Fitting a Helical Minibinder to PTS Sugar Transporter Subunit IIA

A site that mixes hydrophobic and charged side chains poses a double problem: a binder must cover the nonpolar surface while leaving each polar group either a partner or access to water. PTS sugar transporter subunit IIA presents such a site, here to a 68-residue minibinder that meets it with two helices. All structures and binding outcomes below are computational estimates, and none has been measured.

Target sequence: MKFEIKNLINENSIFLNVQGQSHDEVLENICIMLEKNNFIENAQKFFNALIYRENIMSTALNDQIAVPHGISSTVLKPFVALVRLENEIDWNAKDNKPVKLLFVIGTSKTDRDHQIDILQMISLLSLDEQLIEFFLKTNDTEKIKNMIDEKDLYIY

Starting binder: DDEEEEIVIRLDVIFLEMMRFYKGFAKNMDPDERKEMKKLLVRTFFMVKADMIEEAEEEEDDRDDDDD

This is the structural model for those sequences.
Amino acid sequence: MKFEIKNLINENSIFLNVQGQSHDEVLENICIMLEKNNFIENAQKFFNALIYRENIMSTALNDQIAVPHGISSTVLKPFVALVRLENEIDWNAKDNKPVKLLFVIGTSKTDRDHQIDILQMISLLSLDEQLIEFFLKTNDTEKIKNMIDEKDLYIY
Amino acid sequence: DDEEEEIVIRLDVIFLEMMRFYKGFAKNMDPDERKEMKKLLVRTFFMVKADMIEEAEEEEDDRDDDDD
């Protein structure tokens, strides 16, 4: 209720064709892009938070989707980045499939209680197979944003 | 403060395991069964979250031990 998906994912947090040959390289590149777009103040600091969480238990949700997430003081306000990778990357998924679509979630330490709500919302959104296929195939961030806005209204 | 971080991590892990479990079953369900299981998943996680938050709040309220 406090966070609507249309307010968490905007065109400047939709990254298509993200490069990287490995799990860590992909996350490093994403953090650089997040810093450039002012979602975080320090790319290395957020990368460390993401890796810390991944080391507890992989964030892969099967079916080529993962939800990397981290709590860090470098996060300016809660965000979600929709990321499509150029290459399929091993994420230690239980279905043994590589991932291609990421929802990267960040919260500050003062907003850490909201991370579970955001994680739940994004994970449940990932159950919509037609929507996920649309995210995997569409090359226009504005169309992706428009679809997210329509879906968020439906979920309410 | 440290207890709040543990609860967030516990909920995080529990929720992702529930999602993986659901996705394993959903492959063998028809659309109506999937819809009902999704409702059950959402309700179950809501209850687990509420129980864990209540448990943390009860631990803070145990300061009643110092009323003597």

Each mutant is made from the best design so far, the incumbent, and compared with it. Edits are always to the binder.

1. Mutant E17→Q gives predicted parity in affinity. On helix 1, glutamine keeps the contact with target M57 but gives up the salt bridge to target K94. A like-charge approach between binder R20 and that lysine also disappears, so the effects may cancel. The starting design remains the incumbent.

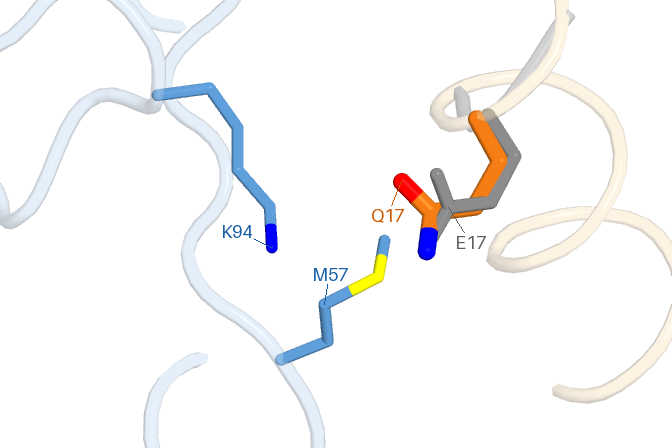
E17→Q beside target M57 and K94, with the old side chain gray, the new one orange and target residues blue. Throughout, dashed lines are the polar contacts of just the one model drawn; the text goes by what most predictions agree on, which may be fewer bonds.

2. The set E5→G, I9→Y, K38→R and F45→H is predicted to underperform the incumbent. Originally, E5 and I9 on helix 1 rest against target R112 and I56, while K38 and F45 on helix 2 cover target L127, I116 and Q120. The mutant cannot be placed reliably on the target, so no single edit can be blamed. All are dropped.

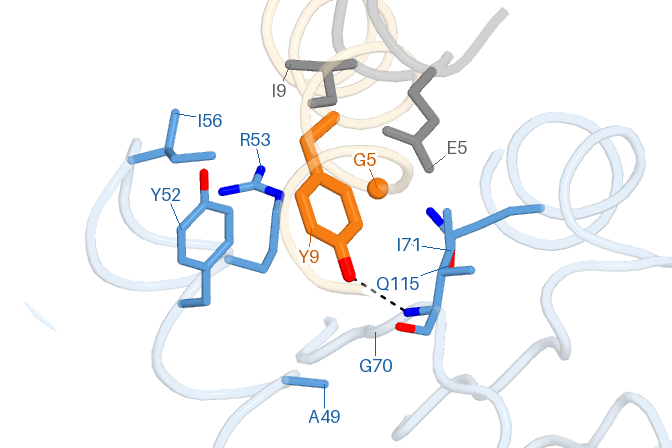
I9→Y and E5→G, with target residues including Y52, R53, I56 and I71.

3. Computationally, the binder carrying D12→W binds less favorably than the incumbent. This helix 1 aspartate forms a salt bridge with target R53 and a hydrogen bond to target H69. Tryptophan lies against target M57, T59, H69 and L119 but makes neither bond, and the pose shifts. The location probably suits a small polar group better than a bulky ring, and D12 stays.

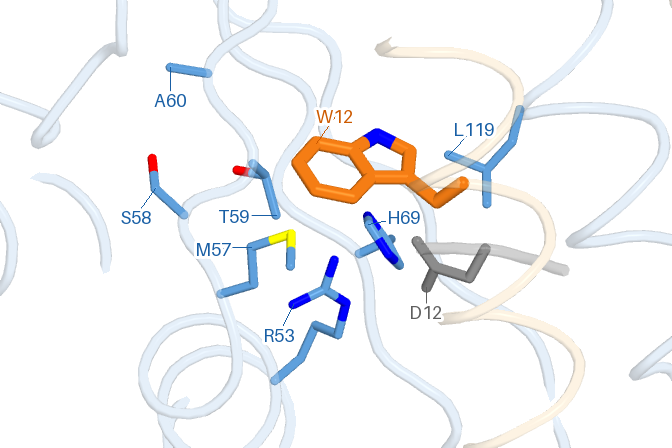
D12→W among target R53, M57, T59, H69 and L119.

4. The mutant with E17→D, M19→F, L41→R and V42→L shows a predicted loss of affinity. Before editing, helix 1 meets target M57 and K94 through E17, and target S123 and L127 through M19. On helix 2, V42 contacts target L124, which L41 only grazes. No dependable pose emerges to separate these edits, and the incumbent stands.

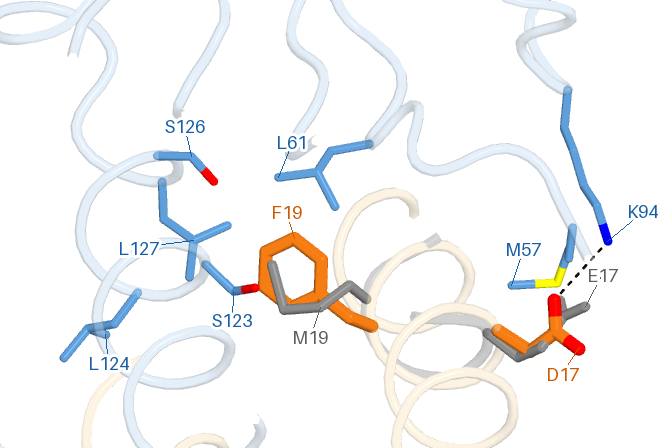
M19→F and E17→D, with target residues including M57, K94, S123 and L127.

5. The edit R20→I is predicted to outperform the incumbent. The helix 1 arginine touches target M57 and hydrogen-bonds to the backbone of target A60, but holds its positive charge near target K94. Isoleucine instead nestles against target L61 and K94. Nonpolar contact and relief of repulsion plausibly outweigh the lost bond. I20 is carried forward.

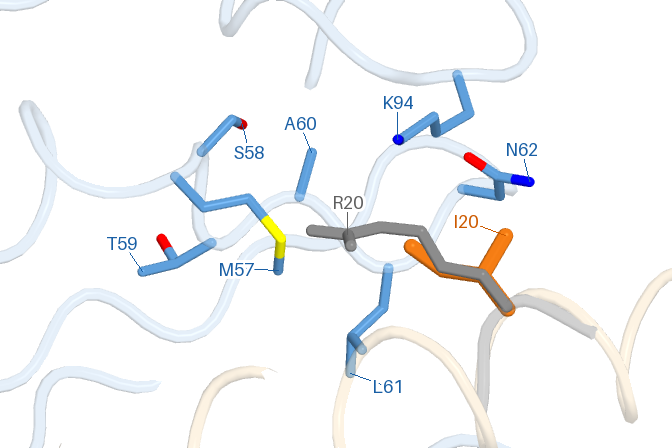
R20→I beside target M57, A60, L61 and K94.

6. In the model, the binder carrying L11→Y binds comparably to the incumbent. Leucine on helix 1 sits against target I116, which tyrosine merely brushes. Elsewhere, binder M19 gains target L61 while binder F45 loses target I116, among other exchanges that may balance out. L11 is retained.

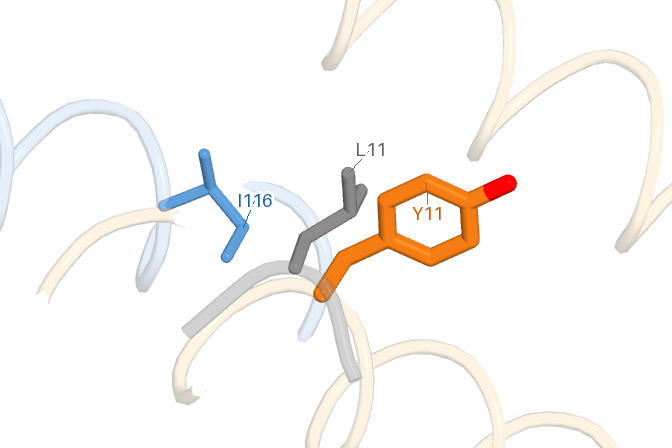
L11→Y beside target I116.

7. Combining V8→A, F15→Y, L16→Y and R34→Y brings a large predicted loss of affinity. On helix 1, A8 meets target R112, Y15 loses target S123, and Y16 adds target L61, H69 and a hydrogen bond to the T59 backbone. On helix 2, Y34 reaches target L127. Yet binder L11 and D12 lose target I116 and L119, respectively. The added bulk may unsettle neighboring packing, although no edit is isolated. The set is discarded.

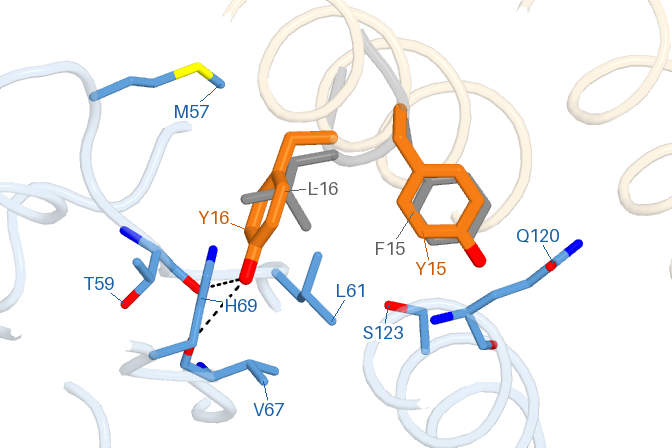
L16→Y and F15→Y, with target residues including T59, H69, Q120 and S123.

8. The edit L41→E is predicted to underperform the incumbent by a wide margin. This helix 2 leucine only skims target L124, yet the mutant has no reliable pose. Direct contacts do not explain so large an effect. Leucine may support the binder's own fold, an inference consistent with the loss when mutant 4 also places a charge here. L41 stays.

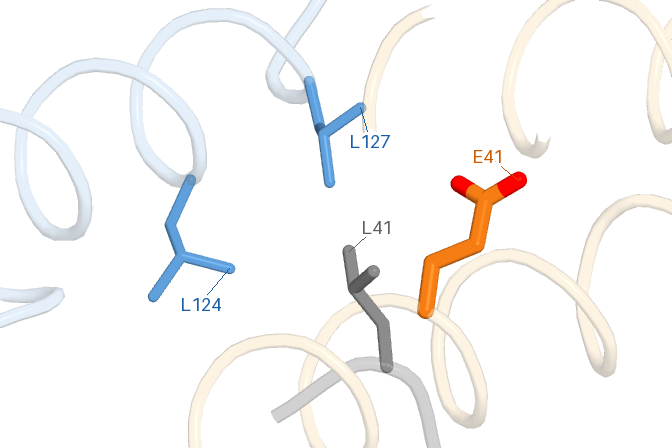
L41→E near target L124 and L127.

9. Computationally, the binder carrying E5→L, V8→D, E17→V and K23→N binds far less favorably than the incumbent. Along helix 1, L5 remains marginal, V17 keeps target M57, and D8 pairs with target R112 but approaches the like charge of target D113. N23 preserves the hydrogen bond to the target L61 backbone while losing target L127 and the salt bridge to target D63. Either the new repulsion or the shorter reach could contribute. None of the edits is kept.

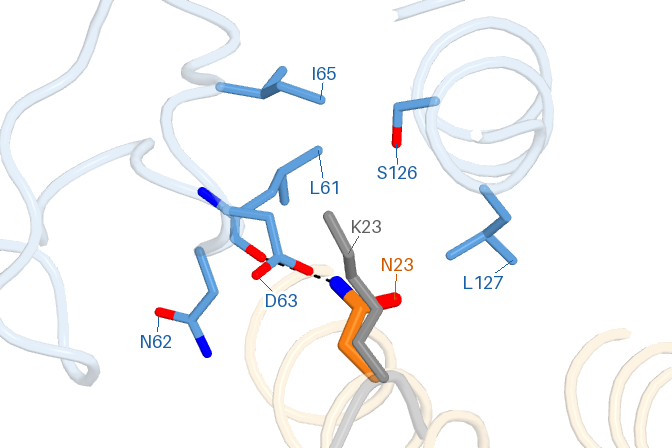
K23→N beside target L61, D63 and L127.

10. Mutant F15→W yields a predicted gain in affinity. Phenylalanine on helix 1 already covers target L119, Q120 and S123. Tryptophan keeps these, extends to target L124 and hydrogen-bonds to S123, while binder V8 gains target I116. The indole, a broad ring with an NH donor, appears well matched to leucines surrounding a serine. W15 joins I20 in the incumbent.

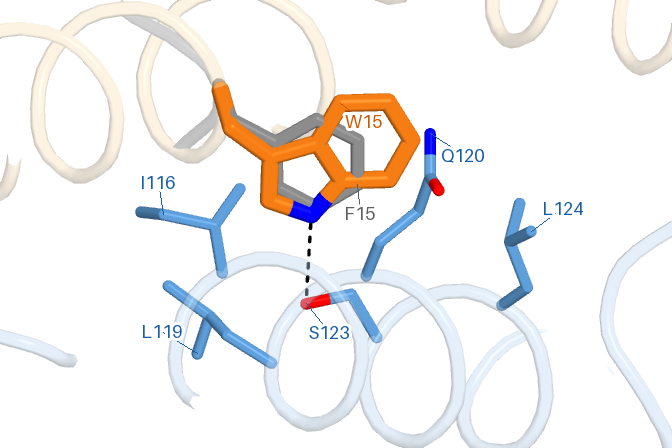
F15→W among target I116, L119, Q120, S123 and L124.

11. The set D1→L, K38→L, L41→M and V42→L is predicted to match the incumbent. At the binder's N-terminus, L1 finds target Y52 and D2 pairs with target R112. On helix 2, L38 covers target L124 and L127 as lysine does, M41 makes no lasting contact, and L42 loses target L124. The tolerance of methionine fits a nonpolar role for position 41. The incumbent is unchanged.

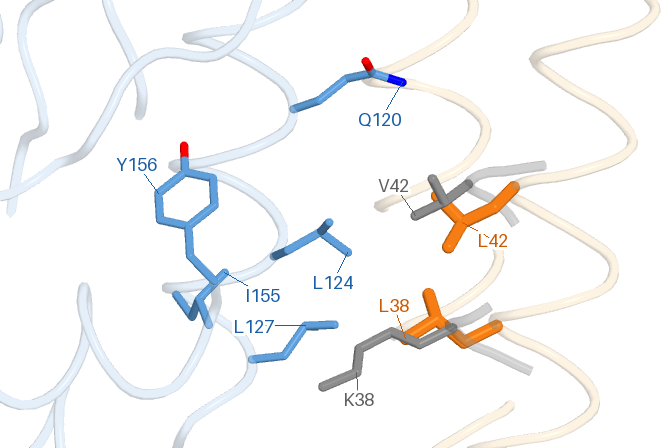
K38→L and V42→L, with target residues including Q120, L124 and L127.

12. As modelled, the binder carrying E5→D binds about as well as the incumbent. The helix 1 glutamate now only grazes target Y52, whereas aspartate forms salt bridges with target K109 and R112. These bring no clear benefit, perhaps because water competes effectively for charges at an interface edge. The edit is not adopted here.

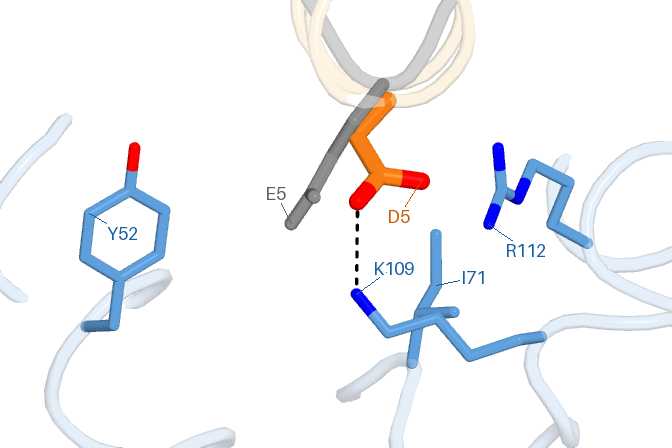
E5→D near target Y52, I71, K109 and R112.

13. Mutant D1→L leaves predicted affinity at parity. The aspartate in the binder's terminal loop scarcely reaches target R112, and leucine holds no persistent contact, so little seems to be at stake. D1 remains.

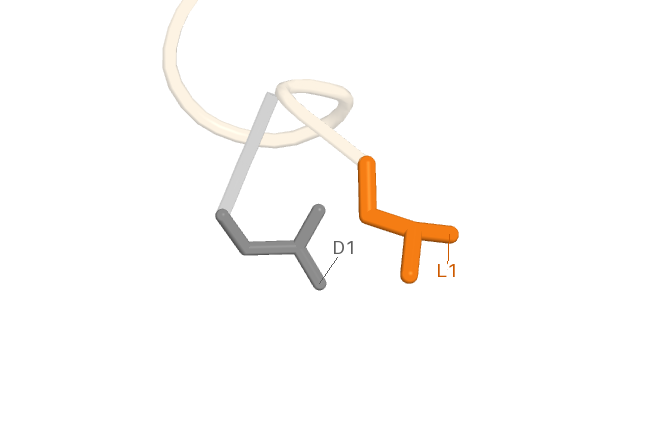
D1→L, with the old binder laid onto the new pose and no target residue close enough to draw.

14. The edit I20→V is expected to match the incumbent. Both branched side chains meet target L61 and K94 from helix 1, suggesting that a compact nonpolar group suffices with or without the extra carbon. The incumbent keeps I20.

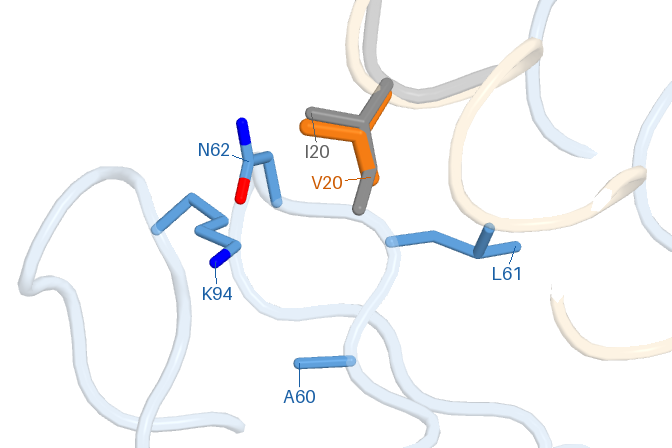
I20→V beside target A60, L61, N62 and K94.

15. Computationally, the binder carrying E4→K, E5→D, L16→I and F21→E binds more favorably than the incumbent. All lie on helix 1. K4 settles against target R112, D5 contacts target I71 and forms salt bridges with target K109 and R112, and I16 adds target L61. Position 21 has no steady contact before or after. Binder E6 gains a hydrogen bond to target Y52, and binder D12 trades its salt bridge with target R53 for a hydrogen bond to target Q115. Since E5→D alone gives parity and the others are not tested singly, the credit belongs to the set, which is carried forward.

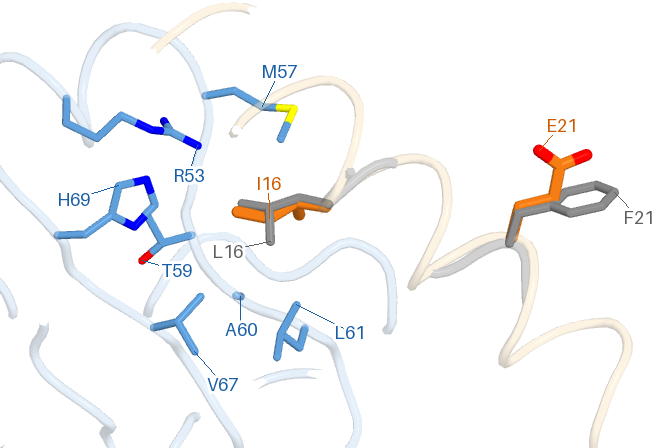
L16→I and F21→E, with target residues including M57, T59 and L61.

16. Mutant K38→L gives predicted parity in affinity. The helix 2 lysine leans on target L127, and leucine adds target L124 without clear benefit. Lysine's methylene groups may already supply enough nonpolar surface, and K38 stays.

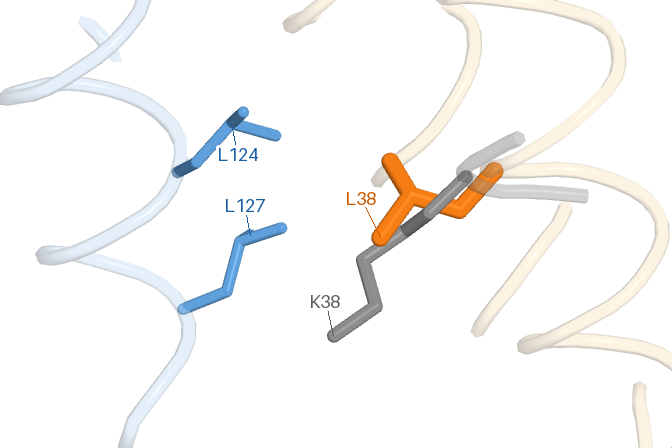
K38→L beside target L124 and L127.

The best design overall is mutant 15, which carries E4→K, E5→D, F15→W, L16→I, R20→I and F21→E. Its interface is modelled with confidence, and it is predicted to bind far better than the starting design.

Final binder: DDEKDEIVIRLDVIWIEMMIEYKGFAKNMDPDERKEMKKLLVRTFFMVKADMIEEAEEEEDDRDDDDD

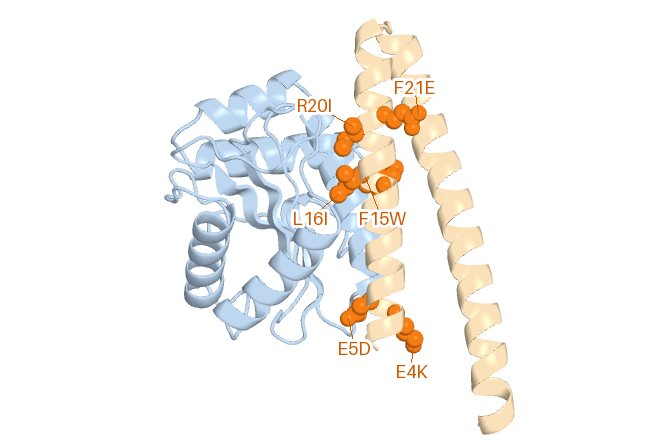
The final complex, with the target pale blue, the binder pale orange and side chains that differ from the start as orange spheres.

The predictions favor an interface carried mainly by helix 1. The clearest preferences are tryptophan at binder position 15, facing target L119, S123 and L124, and isoleucine or valine at position 20, beside target L61 and K94. Between them, an aliphatic residue at position 16 covers target M57 and T59. The favored polar groups are binder D12 against target H69 and, on evidence from grouped edits only, binder K23 against target D63. Binder D5 pairs with target K109 and R112, but accompanies a gain only in combination.

The predictions argue against a bulky ring at binder position 12, arginine at 20 and a charge at 41, where a nonpolar residue is favored despite hardly meeting the target. Tyrosines at 15 and 16 and an acid at 8 are suspect, though none is tested alone. Leucine at 1 or 38 offers no predicted advantage.